The target is a DUF4160 domain-containing protein from Bacteroidota. Its site spans a strand, a loop region and the helix that follows.

Target sequence: MPTFYVIDGVKIQLFFRDHNPPHFHAEFAEYKALIRIDDRQVLEGKLPKNKQKKILTWAKEHQEELMEIWLELQMTDED

Starting antibody Fv: VH: QVQLKESGPGLVAPSQSLSITCTVSGFSLTIYGVNWIRQPPGKGLEWLGMIGGAGFTSYNSALKSRLSITKDNSKSQVFLKMNSLQTDDTARYYCAREEKIDEDDESIAYWGQGTLVTVSA VL: DIQMTQTTSSLSASLGDRVTISCRASHDINGYVNWYQQKPDGTLKLLIYYSSKLYSGVPSRFSGSGSGTDYSLTISNLEQEDVATYFCQQDDILPYTFGGGTKLEIK

Computed backbone of the complex, before any changes:
Amino acid sequence: MPTFYVIDGVKIQLFFRDHNPPHFHAEFAEYKALIRIDDRQVLEGKLPKNKQKKILTWAKEHQEELMEIWLELQMTDED
Amino acid sequence: QVQLKESGPGLVAPSQSLSITCTVSGFSLTIYGVNWIRQPPGKGLEWLGMIGGAGFTSYNSALKSRLSITKDNSKSQVFLKMNSLQTDDTARYYCAREEKIDEDDESIAYWGQGTLVTVSA
Amino acid sequence: DIQMTQTTSSLSASLGDRVTISCRASHDINGYVNWYQQKPDGTLKLLIYYSSKLYSGVPSRFSGSGSGTDYSLTISNLEQEDVATYFCQQDDILPYTFGGGTKLEIK
Repeated sequence: MPTFYVIDGVKIQLFFRDHNPPHFHAEFAEYKALIRIDDRQVLEGKLPKNKQKKILTWAKEHQEELMEIWLELQMTDED
Repeated sequence: QVQLKESGPGLVAPSQSLSITCTVSGFSLTIYGVNWIRQPPGKGLEWLGMIGGAGFTSYNSALKSRLSITKDNSKSQVFLKMNSLQTDDTARYYCAREEKIDEDDESIAYWGQGTLVTVSA
Repeated sequence: DIQMTQTTSSLSASLGDRVTISCRASHDINGYVNWYQQKPDGTLKLLIYYSSKLYSGVPSRFSGSGSGTDYSLTISNLEQEDVATYFCQQDDILPYTFGGGTKLEIK
């Protein structure tokens, strides 16, 4: 699991060759969410709201960084 | 405009299965999740579950063993299936979508009109 | 699961009155309460979100307040169109849960 950040106990993960649109995964205890990078739309799931609010605020401030990681993770490695 | 509309069987016999279709327009099911909520006649609202844009499901644990939520993104349809119906499953069934109201908050704001399902011998 | 309780199941008031509908959560839900209006035909509309914020297009005579476990919806200057059942709902944690509803009638 490629965790890139931990924000207030929430794991922020981005995966190789994940499906569009560009998104990250957020995990806290048994809760999971998928959040679109460009506008922070929650695509899947739900975190407890106090955690989700912090993640969405953080993700707005780090939008360009998250997009750069996403784009690098969609690139194909050579042998 | 965002719209959701439920279509169901009306009358179903006990022990049979319920299938309801939610047809949506004005948004993509690949992005927005859809919630299912029911209301028995004269009673309150009960959240049944949801399916997200990527197809993940969450279910109310009280009903999880009998529920299945699926979708067809290309047809803009979400499906609710409930097995082993009993008379107390008689209710108006709604599909609903959250709206991102504030930058960091969302609430269910779009509701279908609901479809009545009666479970009777 | 978080239980939402509306102890008043029905209310009768006059046009122009001010009414308050109460809702209690079994756990602190940090202000994450929505209020819904259900018209007699079954149509549901969001009125208030995050305990006190007015949803777009909702008349300003509707207001919400509360914190922790105790929340309320206030309707000022009642109009005939306000005949409906009102539900609180928490959306802090899944599963979403609703109060039992308060039916408002105009005498």

The strand contributes Tyr31 to Leu34, the loop most of Asp39 to Pro48, and the helix several residues from Lys49 to Thr57. Binder residues carry H: or L: for the heavy or light chain, target residues are unprefixed, and numbering is sequential along each chain. Every structure and outcome here is a computed view of the interface, not a measurement. Each variant is built on the template, the best design so far. The starting design has no reliable pose.

## Variant 1: L:I93V

The predicted effect of L:I93V on target engagement is negligible. Removing one carbon from this CDR-L3 side chain leaves the pose unresolved, and the template stays.

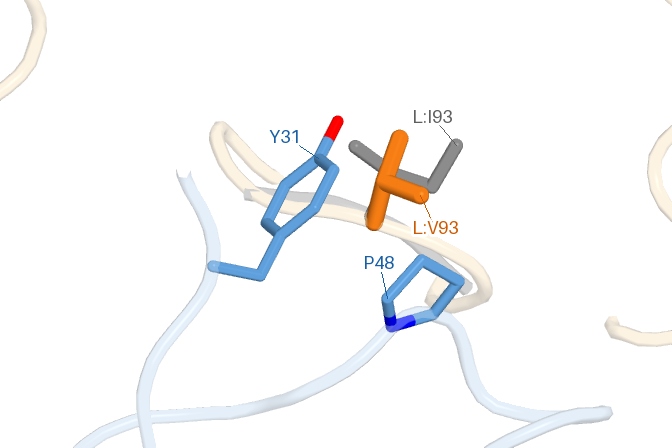
L:I93V near Tyr31 and Pro48, with the old side chain gray, the new one orange and target residues blue. Each close-up shows one of several predicted models, with close polar atoms joined by dashes; the text goes by what most predictions agree on, which may be fewer bonds.

## Variant 2: H:E103I

The H:E103I variant's engagement with the target likely intensifies. A defined pose emerges, with this CDR-H3 isoleucine just grazing Asp39 and Arg40. With so little contact, the benefit may come from removing a negative charge near Asp39. This becomes the template.

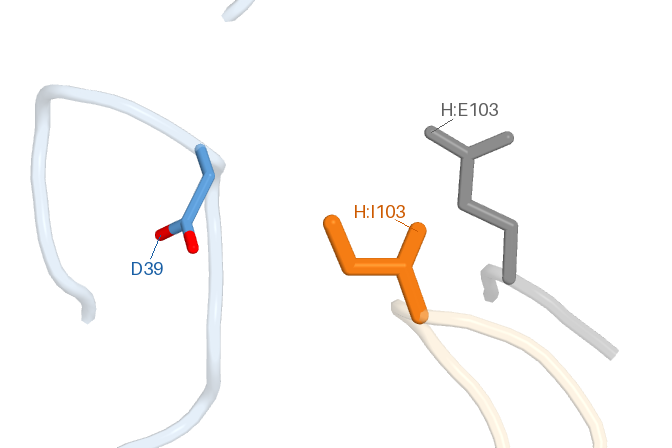
H:E103I near Asp39, with the old binder overlaid on the new pose.

## Variant 3: H:E98Q

According to the structural model, H:E98Q sharply decreases binding. H:Glu98 in CDR-H3 forms a salt bridge with Lys46, whereas the glutamine variant cannot be placed reliably. The two side chains are similar in size, which points to the charge as essential.

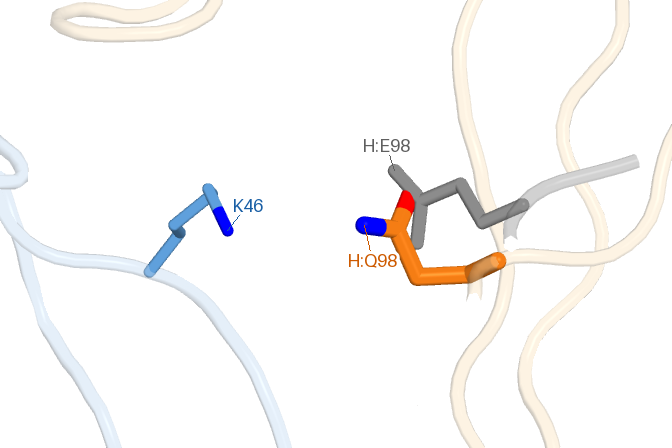
H:E98Q beside Lys46.

## Variant 4: L:Y96E

Carrying L:Y96E, the binder is predicted to interact far more weakly than the template. L:Tyr96 in CDR-L3 hydrogen-bonds to Lys46, and with glutamate the pose becomes uncertain. Despite its complementary charge, glutamate may lack the reach and bulk needed here.

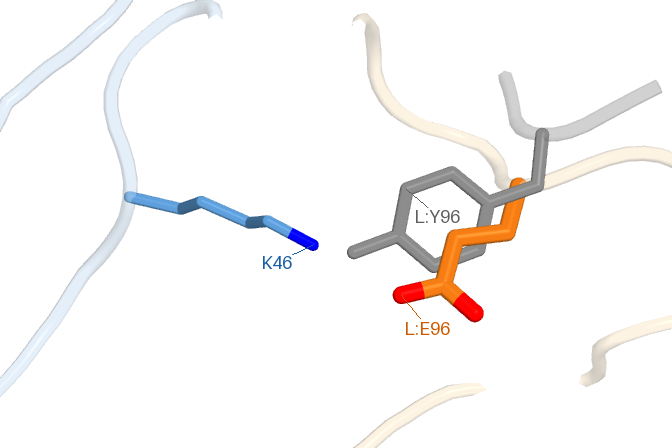
L:Y96E beside Lys46.

## Variant 5: H:F56W

The predicted effect of H:F56W on engagement is a large improvement. H:Phe56 in CDR-H2 rests against Glu44 and Gly45, with a backbone hydrogen bond to Glu44. Tryptophan keeps these contacts and also reaches Lys32 and Leu34, probably burying more nonpolar surface under its larger ring. The mutation is carried forward.

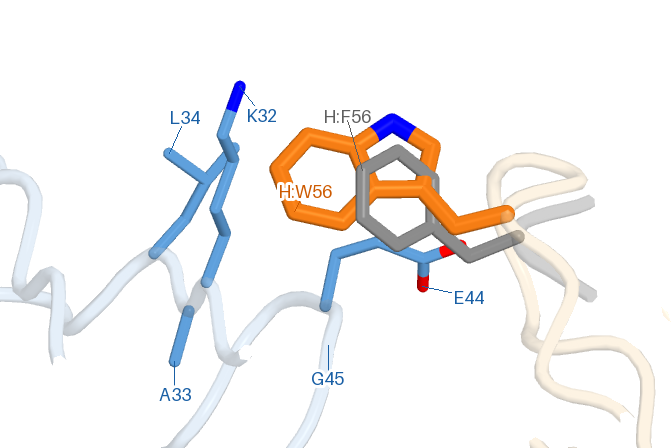
H:F56W with Lys32, Ala33, Leu34, Glu44 and Gly45.

## Variant 6: H:K100Y

The H:K100Y variant's engagement is expected to fade markedly. Lysine and tyrosine at this CDR-H3 position both merely brush Gln41 and Val42, and H:Glu106 even gains a hydrogen bond to Gln52. The contacts do not explain the loss.

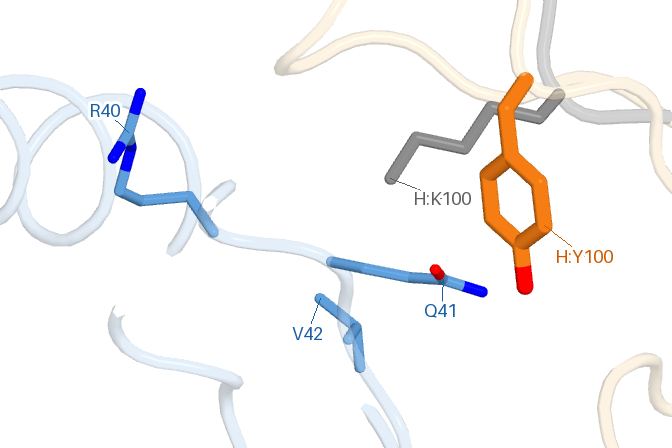
H:K100Y near Arg40, Gln41 and Val42.

## Variant 7: L:Y96R

In the model, L:Y96R greatly decreases binding. Tyrosine's hydrogen bond to Lys46 gives way to a nearby positive charge, which presumably repels the lysine. L:Asp91 also loses its packing against Lys49, and L:Asp92 its hydrogen bond to that residue's backbone.

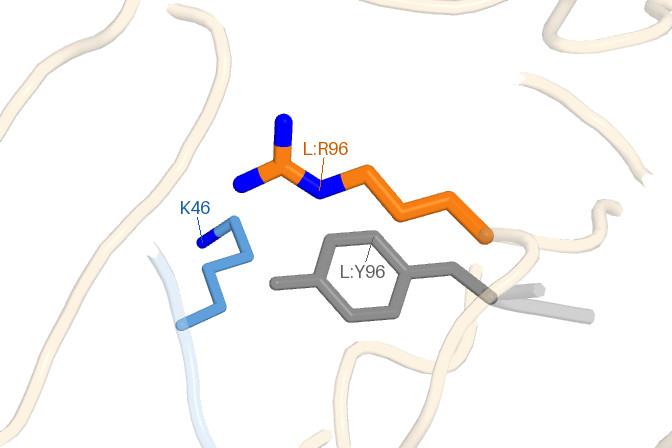
L:Y96R beside Lys46.

## Variant 8: H:K100V, L:D91T, L:I93T

With H:K100V, L:D91T and L:I93T, the computed interaction is far weaker than the template's, and no dependable pose remains. In the template, L:Asp91 lies against Lys49 and forms a salt bridge with it, while H:Lys100 only skims Gln41 and Val42, and L:Ile93 skims Tyr31 and Pro48. Losing the salt bridge is a plausible cause, but no mutation is isolated.

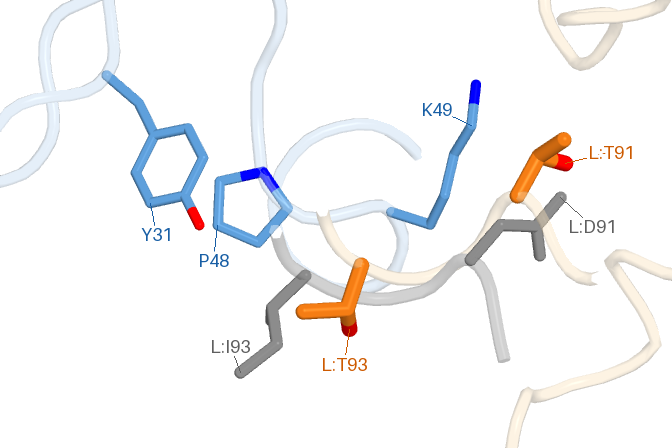
L:D91T and L:I93T with Tyr31, Pro48 and Lys49.

## Variant 9: H:D104F, H:S107T, L:D92N

The joint effect of H:D104F, H:S107T and L:D92N is improved predicted engagement. H:Asp104 hardly meets Gln52, Lys53 and Leu56, whereas phenylalanine settles against Lys53 and Leu56. H:Thr107 grazes Lys49, as serine does. L:Asn92 retains aspartate's hydrogen bonds to Lys49 and Asn50, though not its packing against Asn50.

Elsewhere, L:Tyr32 gains a hydrogen bond to the Lys49 backbone, and H:Asp105 loses its salt bridge with Lys49. Nonpolar contact with the helix may drive the gain, but the credit cannot be divided. All three mutations enter the template.

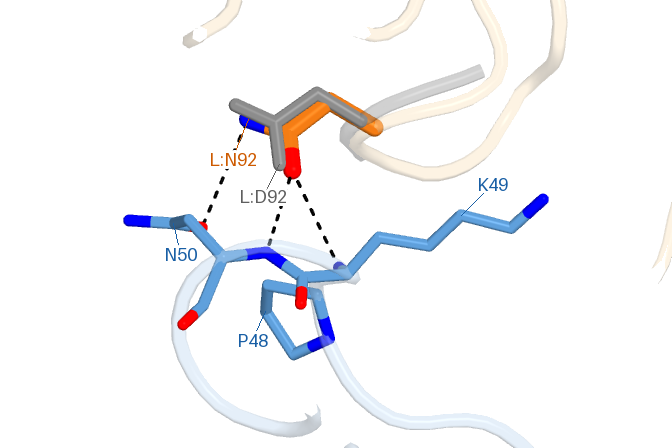
L:D92N with Pro48, Lys49 and Asn50.

## Variant 10: H:G52S

The H:G52S variant's modelled engagement fades steeply. H:Gly52 in CDR-H2 lightly touches Glu44, while serine makes no lasting contact and the pose shifts. H:Gly53 and H:Ala54 lose their backbone hydrogen bonds to Glu44, and H:Met50 no longer lies against Lys46. The loop may need glycine's small size or backbone freedom here.

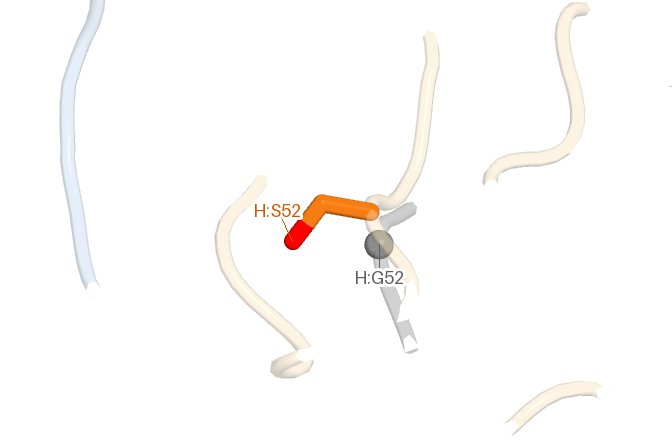
H:G52S, with the old binder overlaid on the new pose.

## Variant 11: H:G53S

According to the model, H:G53S leaves binding essentially unaffected. Serine preserves glycine's backbone hydrogen bond to Glu44 and adds a bond to the Leu43 backbone, which perhaps only repays the cost of displacing water. The template keeps glycine.

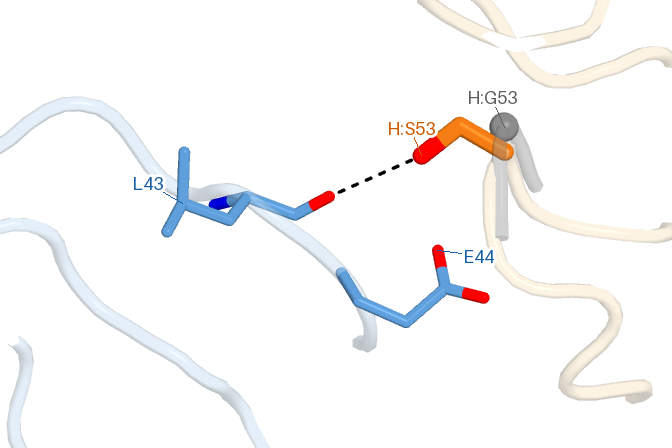
H:G53S beside Leu43 and Glu44.

## Variant 12: L:Y32S

Carrying L:Y32S, the binder forms a weaker predicted interaction than the template. L:Tyr32 in CDR-L1 lies across Lys49 and Asn50 and hydrogen-bonds to the Lys49 backbone. Serine also has a hydroxyl but seems too short to substitute, scarcely reaching Lys49.

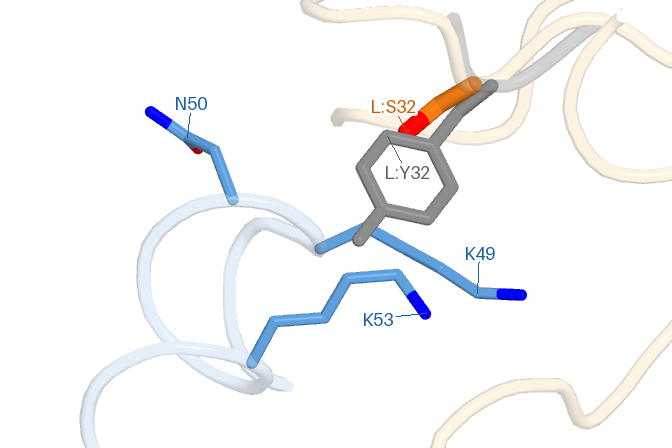
L:Y32S with Lys49, Asn50 and Lys53.

## Variant 13: L:V33L

The effect of L:V33L is predicted engagement comparable to the template's. Neither valine nor leucine at this CDR-L1 position makes persistent target contact, which fits a neutral swap. Valine stays.

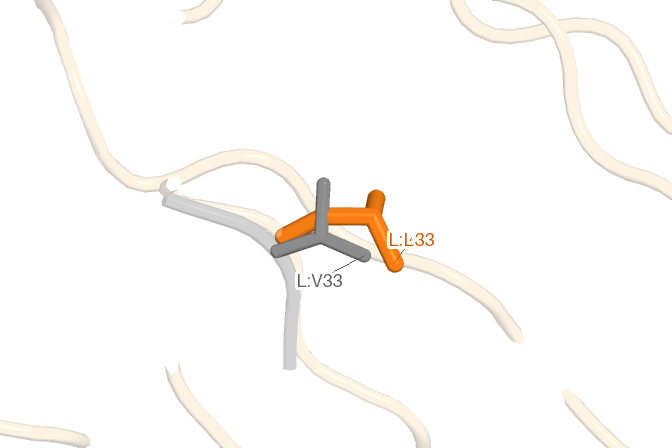
Close-up of L:V33L.

## Variant 14: H:G52K, H:K100H, H:F104E

With H:G52K, H:K100H and H:F104E, engagement is expected to fall off sharply. H:Lys52 and H:His100 lack their predecessors' faint contacts with the target loop, and H:Glu104 keeps the packing against Leu56 but not Lys53.

The pose shifts: H:Thr30 and H:Ala54 gain backbone hydrogen bonds to Gln41, and H:Trp56 meets Leu43. Gone are the bonds from H:Gly53 and H:Ala54 to Glu44 and the H:Met50 contact with Lys46. These losses echo H:G52S, suggesting that replacing the glycine contributes, though the other mutations may too.

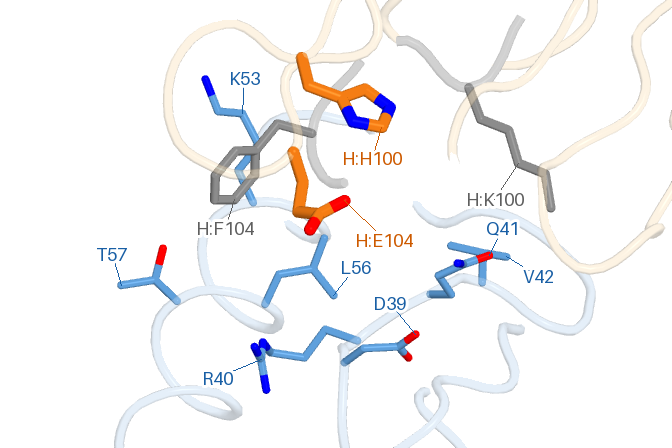
H:F104E and H:K100H with Asp39 to Val42, Lys53, Leu56 and Thr57.

## Variant 15: L:N92Y

In the structural model, L:N92Y strongly decreases binding. Tyrosine keeps the backbone-to-backbone bond with Lys49 and a hydrogen bond to Asn50, and presses against both residues, but loses asparagine's additional bonds to their backbones. L:Asn30 and L:Tyr32 stop packing against Asn50, and L:Tyr32 loses its bond to Lys49. The bulky ring probably crowds out these neighbours.

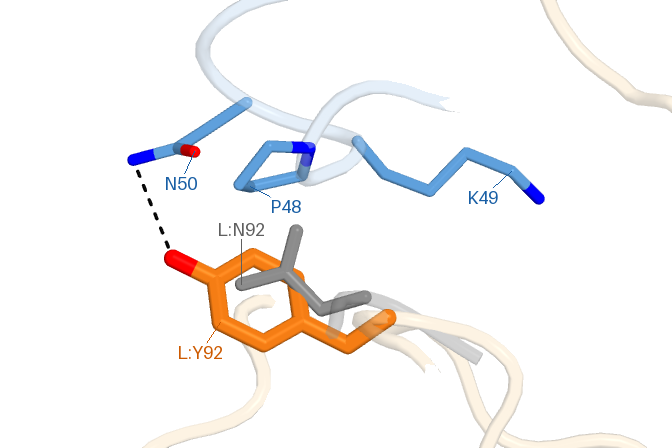
L:N92Y with Pro48, Lys49 and Asn50.

## Final design and target preferences

The best design is variant 9, carrying H:F56W, H:E103I, H:D104F, H:S107T and L:D92N. It is predicted to bind far better than the start, with a confidently modelled interface.

Final sequence: VH: QVQLKESGPGLVAPSQSLSITCTVSGFSLTIYGVNWIRQPPGKGLEWLGMIGGAGWTSYNSALKSRLSITKDNSKSQVFLKMNSLQTDDTARYYCAREEKIDIFDETIAYWGQGTLVTVSA VL: DIQMTQTTSSLSASLGDRVTISCRASHDINGYVNWYQQKPDGTLKLLIYYSSKLYSGVPSRFSGSGSGTDYSLTISNLEQEDVATYFCQQDNILPYTFGGGTKLEIK

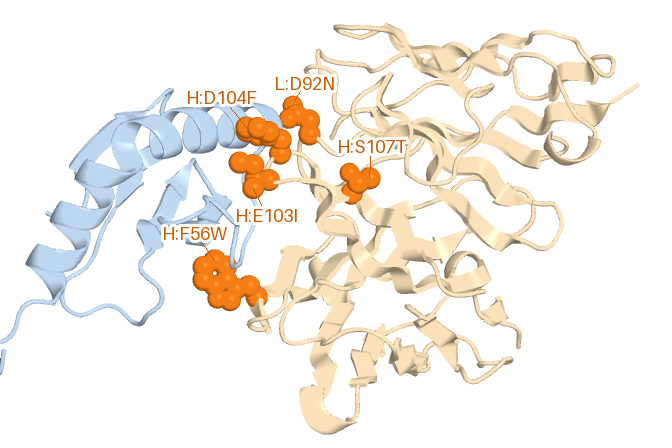
The final complex, with the target pale blue, the binder pale orange and side chains that differ from the start as orange spheres.

The predictions favor polar partners for two target lysines. Lys46 wants an acid at H:98 and tyrosine at L:96. Lys49 and neighbouring Asn50 suit tyrosine at L:32, a compact hydrogen-bonding residue at L:92 and probably an acid at L:91.

Around this centre, they favor nonpolar bulk: tryptophan at H:56 reaching Lys32 and Leu34, isoleucine at H:103, which ends up against Leu56, and, less certainly, phenylalanine at H:104 against Lys53 and Leu56. Glycine at H:52 appears to let the CDR-H2 backbone hold Glu44.

They disfavor neutralizing H:Glu98, placing either charge at L:96, shrinking L:Tyr32, and enlarging H:Gly52 or L:Asn92. H:Lys100 is also best retained, although its contacts do not show why.